The target is Prp, a ribosomal processing cysteine protease from Coprococcus. The site is a stretch of helix, loop and strand where acidic side chains lie beside a hydrophobic patch, and the binder is a nanobody.

Target sequence: MINVSLFEDSNKNVVGFEVSGHAEYADPGMDIVCSAVSALTITVINSIEEQCDDDFYSDFHQETGYISLHFHGEPSDTALIILRLFRCGMMGLEESYGDYILITFKEV

Starting nanobody: EVQLVESGGGLVQPGGSLRLSCAASGFTLGDYFMSWVRQAPGKGLEWIGRILFFGTTRYNPSLKSLVTISRDNSKNTLYLQMNSLRAEDTATYYCARSRGGSRKRAGYGMDYWGQGTTVTVSS

Predicted structure:
């Protein structure tokens, strides 16, 4: 099971996330659900670093499948747009692979 | 144990070129952002640039024309190519493993640092 926590502000904007666990859809190296989640998550983090001047913290622990993104302060408008993309992509993956992905929204 | 060891520093003439190496052990370079930072004598830390996941690079705009960051995953080694060196490029150069980003604070999100390698640009 992949657990996706989307952190929302009072305006329902995604302002950070944590991703953890493994889908167990197939064996490691052949798991298309894990691969799709990883590709989306890493691309979003790279895009924030490339396109934004925000100060952020990102932690990665490959053994547990853990990836996080947290901002120091409020995310910029550009970062909010990229985080909306993350939300959209993860909800689409949950729709297709709902037995393997659980999305939880947490107000911060 | 996580270790980062810089090498390739030394004395170079103005206008010269130098390639620094950073050998990593205890982790896979490709799983992290990796950064180069320098500190001139008596000055604060200055961020040079960073290599991201998938190999995308990003540079301090004031240094972009002078430097190139690359990595060799088969050797688990990070590189900094420096060209057209000037006296103001005299500094200790560090590689660091990054767990975040800041354009305002060179050390933000960096959890492991090398010992540094010293570059002196002098006639």
């Amino acid at each position: 099971m992949i657990n996706v926590s989307l952190f929302e502000d009072s305006n329902k904007n995604v302002v950070g996330f944590e991703v953890s666990g493994h889908a167990e859809y197939a064996d490691p190296g052949m798991d298309i659900v894990c691969s799709a989640v990883s590709a989306l998550t890493i691309t979003v983090i790279n895009s924030i670093e490339e396109q934004c001047d925000d100060d952020f913290y990102s932690d990665f622990h490959q053994e547990t499948g853990y990836i996080s993104l947290h901002f120091h302060g409020e995310p910029s408008d550009t970062a909010l747009i990229i985080l909306r993309l993350f939300r959209c992509g993860m909800m689409g993956l949950e729709e297709s692979y709902g037995d393997y992905i659980l999305i939880t929204f947490k107000e911060v | 144990e996580v270790q980062l060891v810089e090498s390739g520093g030394g004395l170079v003439q103005p206008g010269g070129s130098l390639r620094l190496s950073c050998a990593a052990s205890g982790f896979t370079l490709g799983d992290y952002f990796m950064s180069w930072v320098r500190q001139a004598p008596g000055k604060g830390l200055e961020w040079i640039g960073r290599i991201l996941f998938f190999g995308t690079t990003r540079y301090n705009p004031s240094l972009k024309s002078l430097v190139t960051i690359s990595r060799d995953n088969s050797k688990n080694t990070l590189y900094l190519q420096m060209n057209s060196l000037r006296a103001e490029d005299t500094a200790t150069y560090y590689c660091a493993r990054s767990r975040g980003g800041s354009r305002k604070r060179a050390g933000y999100g960096m959890d492991y640092w090398g010992q540094g390698t010293t570059v002196t640009v002098s006639s």

Residues are numbered sequentially along each chain, not by an antibody scheme. Every structure and binding change here comes from a computer model, not from measurement. Each round edits the template, meaning the best nanobody so far.

Round 1 makes F54S in CDR2 and R99W in CDR3. F54 rests on target I42, while R99 hydrogen-bonds to target Y57, pairs backbones with S58 and forms a salt bridge with D59. Would this variant be preferred over the template?

Prediction: No, the template is expected to bind better. The variant has no reliable pose, so it is only an inference that losing a charge pair and a hydrophobic contact hurts.

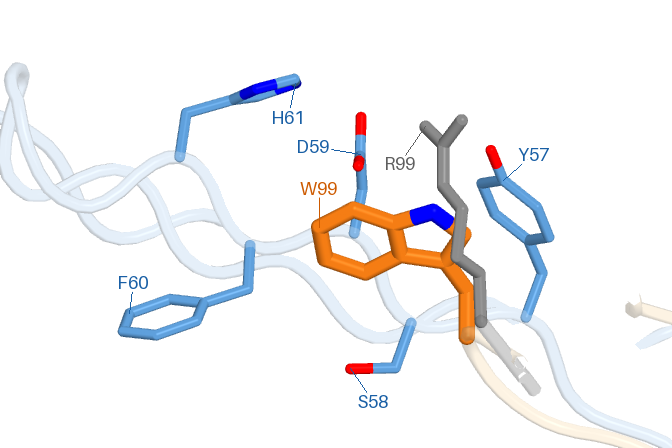
R99W on the template's pose near target Y57, S58 and D59, with the old side chain gray, the new one orange and the target's residues blue. These views use one predicted model apiece and draw its polar contacts as dashes; some don't hold up in repeat predictions, and the text doesn't count them.

Round 2 puts aromatics into CDR3 with R99F, G100Y and R103W. R99 pairs with target D59, G100 grazes the target strand, and R103 bonds to target D53 and the C52 backbone. Should we expect binding to hold or change?

Prediction: Change, for the worse. The model cannot place this variant with confidence. Neutral rings are probably poor substitutes for two arginines on an acidic surface.

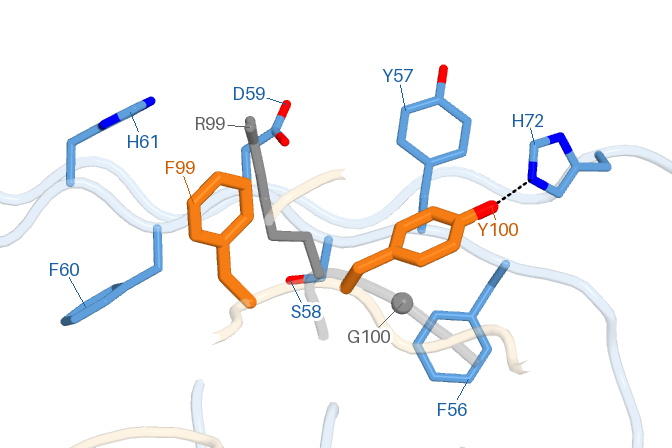
R99F and G100Y beside target F56, Y57, S58 and D59.

Round 3 tries F33N, L52Y and R103M. F33, in CDR1, sits against target I45 and F56, L52 against target N46 and E49, and R103 against target D53. Any binding penalty?

Prediction: Yes, a computed penalty, and no trustworthy pose. Stripping a ring from the hydrophobic patch, crowding the helix and removing a charge could each contribute.

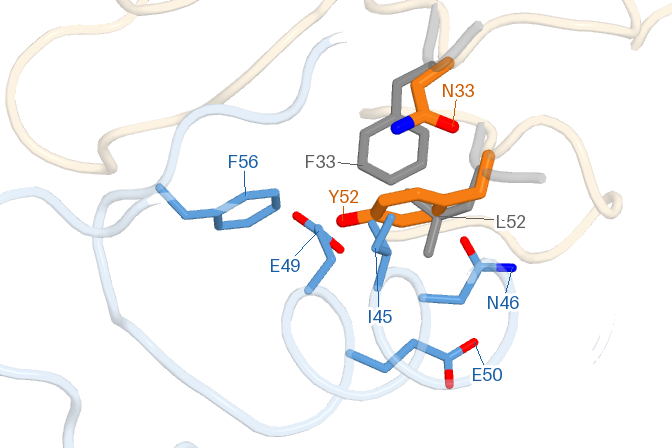
L52Y and F33N on the template's pose, near target I45, N46, E49 and F56.

Round 4 combines Y32V, R99I and G100M. Y32 brushes target F60, G100 skims target F56 through S58, and R99 bonds along that strand. Would the variant engage Prp better than the template?

Prediction: No, the model prefers the template and leaves the variant's placement uncertain. Isoleucine cannot reproduce arginine's side-chain bonds, which may be part of the cost.

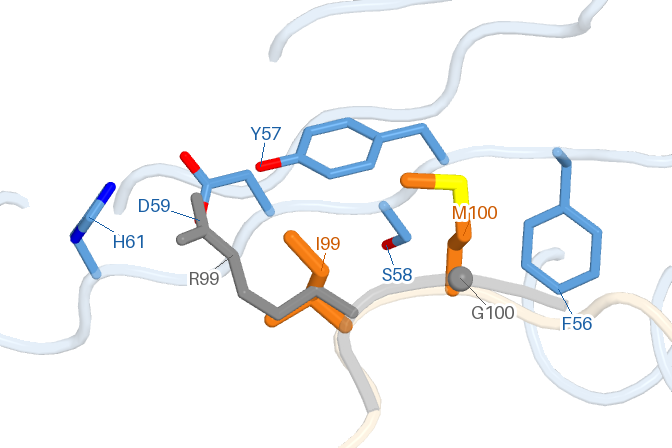
R99I and G100M on the template's pose, along target F56 through D59.

Round 5 makes G101L and Y108D. G101 shares a backbone hydrogen bond with target F56, and Y108 leans on target D55 and F56. Do these edits leave binding intact?

Prediction: They weaken predicted binding. No clear pose emerges, but an aspartate near target D55 would plausibly exchange packing for charge repulsion.

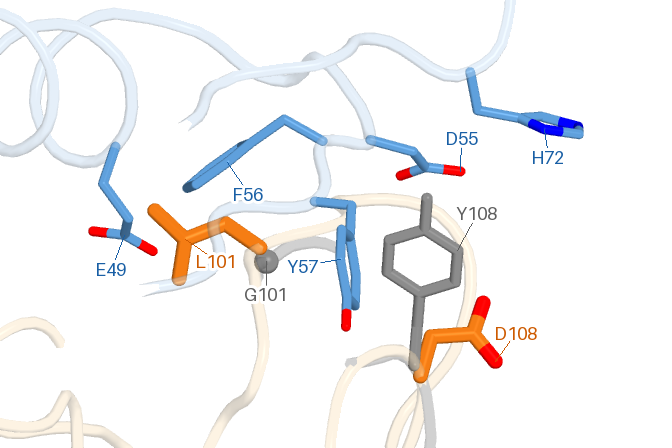
G101L and Y108D on the template's pose, near target D55, F56 and Y57.

Round 6 brings F54M, R99L and Y108E. The old residues meet the target at I42, at Y57 through D59, and at D55 and F56, respectively. Is there a cost to binding?

Prediction: Yes, modelled binding suffers, and the pose is unresolved. Removing a positive charge while adding a negative one likely suits this acidic site poorly.

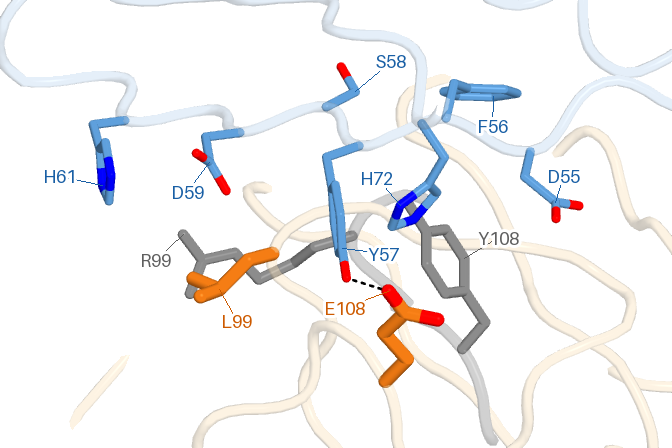
R99L and Y108E with target D55, F56, Y57 and D59.

Round 7 pairs F33P with L52I. F33 covers target I45 and F56, and L52 touches target N46 and E49. Would this pair be favored over the template?

Prediction: No, the template comes out ahead. There is no dependable pose to inspect, though proline removes an aromatic surface and may distort CDR1.

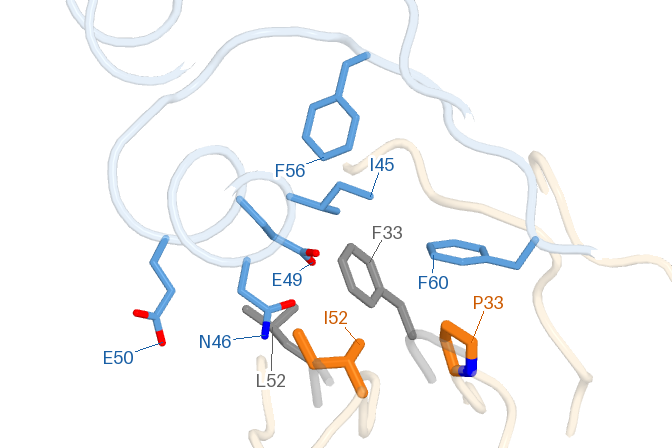
L52I and F33P facing target I45, N46, E49 and F56.

Round 8 tries F54N and S102Y. F54 contacts target I42, and S102 hydrogen-bonds to target D55. Should binding stay as it is, or shift?

Prediction: It is expected to shift for the worse, with no settled pose. Asparagine may be too polar for target I42, and tyrosine too long to keep serine's bond.

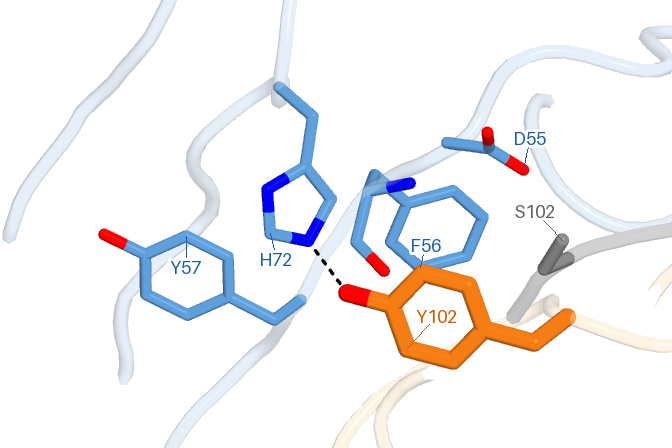
S102Y near target D55, F56 and Y57.

Round 9 makes F54L and G100W. F54 lies on target I42, while G100 hardly reaches target F56, Y57 and S58. Any penalty from these edits?

Prediction: None, and no bonus either, so the template stays. L54 still meets target I42, and W100 lies against target F56, Y57 and H72. Losses elsewhere, including F33's contact with target I45, may cancel the added packing.

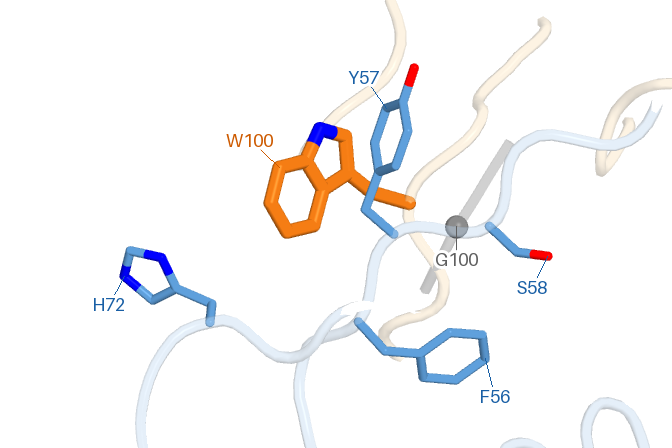
G100W with target F56, Y57, S58 and H72.

Round 10 introduces R50H and G100P. R50 forms a salt bridge with target E49, and G100 sits lightly by the target strand. Would the variant be the better partner for Prp?

Prediction: No, the template is predicted to bind better. The variant finds no convincing placement, perhaps because histidine, shorter and mostly neutral, cannot maintain the salt bridge.

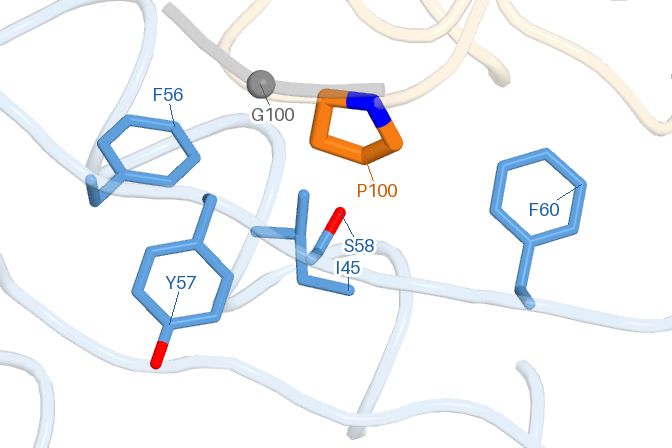
G100P beside target F56, Y57 and S58.

Round 11 combines R50Y, R58F and Y108W. Both arginines pair with target E49, R58 also pairs with target D53, and Y108 rests on target D55 and F56. Should we expect any change in binding?

Prediction: Yes, a modelled decline, without a reliable pose. Giving up both CDR2 charges facing target E49 is a plausible cause.

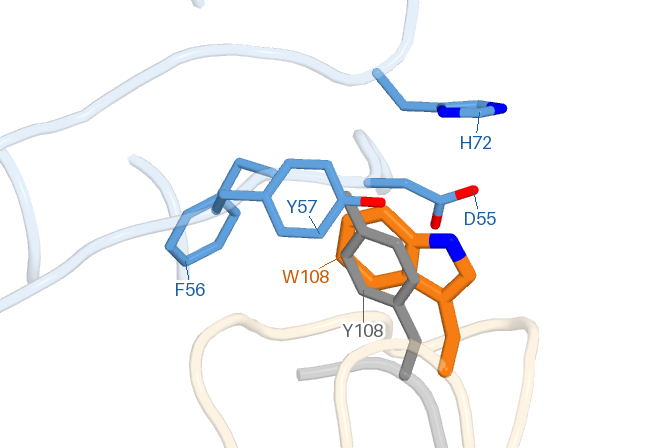
Y108W near target D55, F56 and Y57.

Round 12 makes F33W and T56V. F33 touches target I45 and F56, and T56 touches target E50. Does binding pay a price?

Prediction: No, the model gives a bonus, and this becomes the template. W33 keeps the old contacts and reaches target F60, while V56 adds target N46. CDR3's backbone bonds move along the strand: R99 now pairs with target F60 and G101 with target S58. R99 loses its salt bridge, and R103 gains one to target E49. The larger ring may fill the hydrophobic patch better, though valine could share the credit.

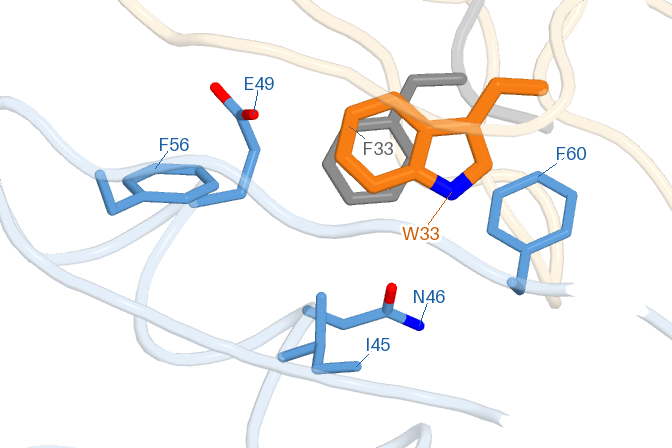
F33W among target I45, F56 and F60.

Round 13 tries F53Q, F54M and G101I. Both phenylalanines touch target I42, and F53 also meets target F60 and N46. G101 bonds to the target S58 backbone. Would this variant be preferred over the template?

Prediction: Yes, it is expected to bind better, and all three edits carry forward. I101 keeps the backbone bond and adds packing against target F56 and F60. Q53 has no stable contact and M54 only brushes target I42, so isoleucine's added hydrophobic surface is a likely contributor, though it is not tested alone.

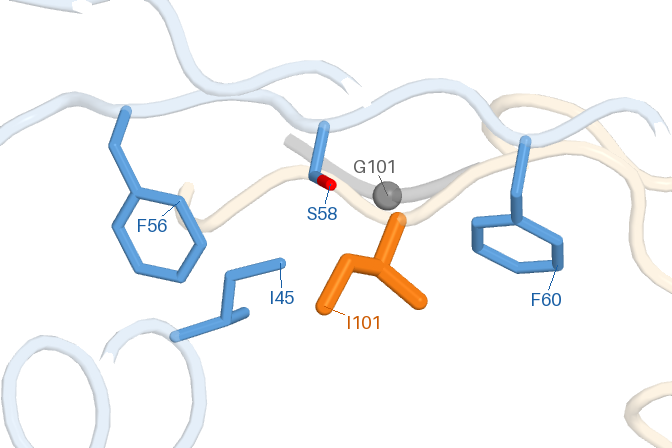
G101I with target I45, F56, S58 and F60.

Round 14 pairs the reversal W33F with G100V. W33 now lies against target I42 and F60, and G100 grazes target S58 through F60. Will binding hold steady or change?

Prediction: Computed binding becomes far worse. The pose shifts, with F33 on target F56 and S58, and V100 on target Y57. A smaller ring and a less flexible loop may unsettle the fit along the strand.

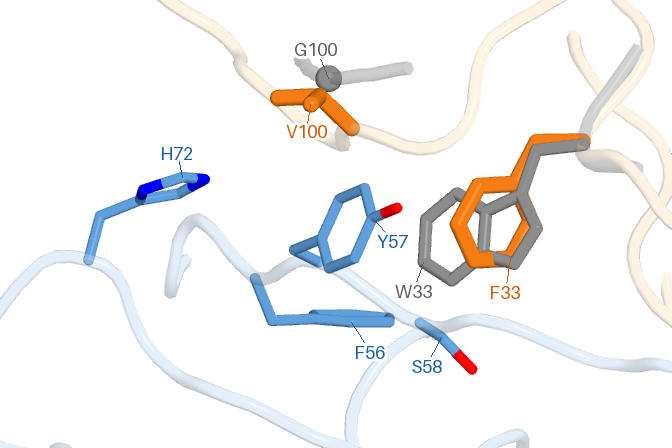
W33F and G100V near target F56, Y57 and S58, with the old binder laid onto the new pose.

Round 15 makes L52N and R103T. L52 touches target I42. R103 by now hydrogen-bonds to the target backbone at I48, E49, C52, D54 and F56. Any binding penalty?

Prediction: Yes, a large one, and the model offers no credible pose. Threonine is probably too short to sustain arginine's network, and asparagine also gives up leucine's hydrophobic surface.

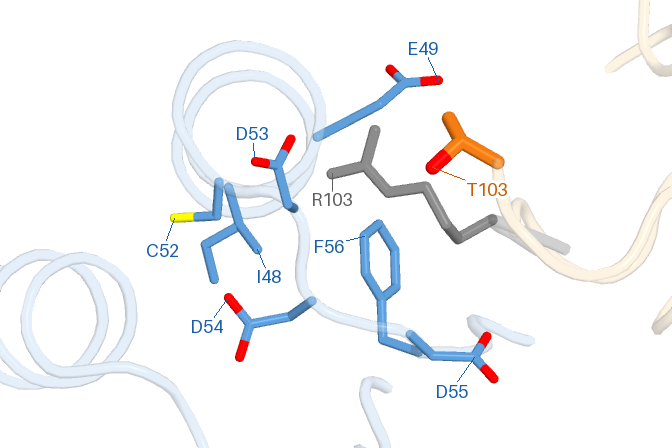
R103T beside target I48, E49 and C52 through F56.

Round 16 brings R58S and S98A. R58 touches target N46 and forms salt bridges with target E49 and E50, while S98 just reaches target F60. Would the variant beat the template?

Prediction: Yes, predicted binding improves, and it becomes the template. The nanobody's S58 hydrogen-bonds to target E49, and A98 remains peripheral. W33 gains target I45, S58 and D59, although I101 leaves target F60. Smaller side chains may let the surfaces settle together.

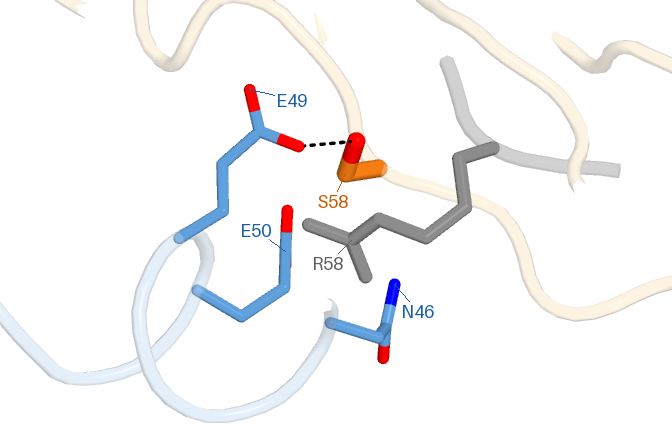
R58S facing target N46, E49 and E50.

Round 17 combines S58R, R99N and K104G. The nanobody's S58 bonds to target E49, R99 pairs backbones with target F60, and K104 rests on target D55. Should we expect binding to remain intact?

Prediction: No, it is expected to fall sharply. R58 regains its salt bridges and N99 keeps the backbone bond, but G104 loses steady contact, and W33 lets go of target I42, I45 and S58. The restored charge pairs apparently cannot make up for the lost packing.

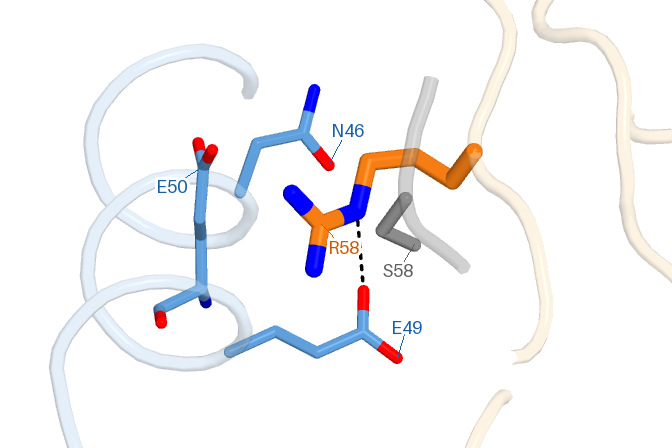
S58R facing target N46, E49 and E50.

Round 18 tries R99N, A106P and G107L. R99 holds target F60 through its backbone, while A106 and G107 make no lasting contact. Is there a penalty?

Prediction: None; the model finds a bonus, and the edits are kept. N99 preserves the backbone bond, Y32 gains packing on target F60 and a hydrogen bond to target Q62, and W33 loses target I42 and I45. P106 and L107 still lack steady contacts, so any benefit from them is presumably indirect, perhaps through stiffening CDR3. The result also suggests that R99N alone does not explain round 17.

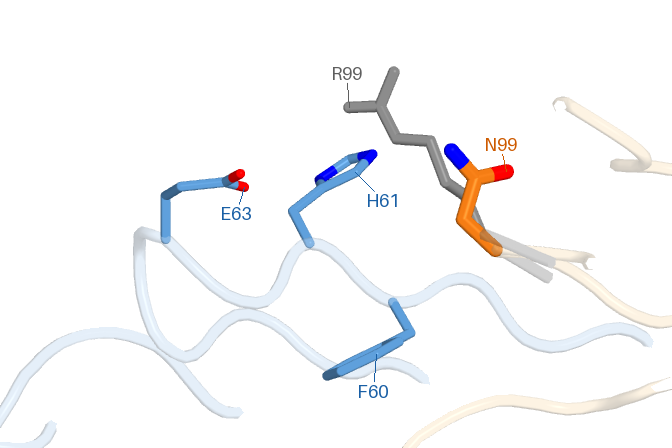
R99N near target F60, H61 and E63.

This is the best design overall, predicted to bind far better than the start. It carries F33W, F53Q, F54M, T56V, R58S, S98A, R99N, G101I, A106P and G107L.

Final nanobody: EVQLVESGGGLVQPGGSLRLSCAASGFTLGDYWMSWVRQAPGKGLEWIGRILQMGVTSYNPSLKSLVTISRDNSKNTLYLQMNSLRAEDTATYYCARANGISRKRPLYGMDYWGQGTTVTVSS

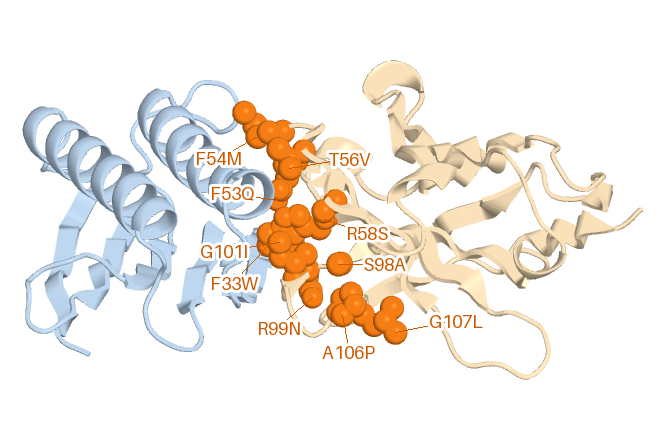
The final complex, with the target pale blue, the binder pale orange and side chains that differ from the start as orange spheres.

What does Prp want from a binder? Because the edits all come in groups, preferences at single positions are inferences. Along the target strand, the predictions favor backbone pairing from nanobody positions 99 and 101, backed by hydrophobic side chains: W33 and Y32 on target F60, and I101 on target F56. Once position 99 binds through its backbone alone, asparagine serves there.

For the acidic helix and loop, the predictions favor well-placed positive residues, with R50 at target E49, R103 reaching into the loop backbone and K104 by target D55. A small polar serine suits nanobody position 58. L52, M54 and V56 cover the target helix with moderately sized hydrophobic side chains, and Q53 ends up hydrogen-bonded to target N46.

The predictions disfavor every combination that replaces the nanobody's R50, L52 or R103, shrinks its residue 33 or puts an acid at its position 108. No variant that replaces G100 comes out ahead, even when the larger side chain adds contacts.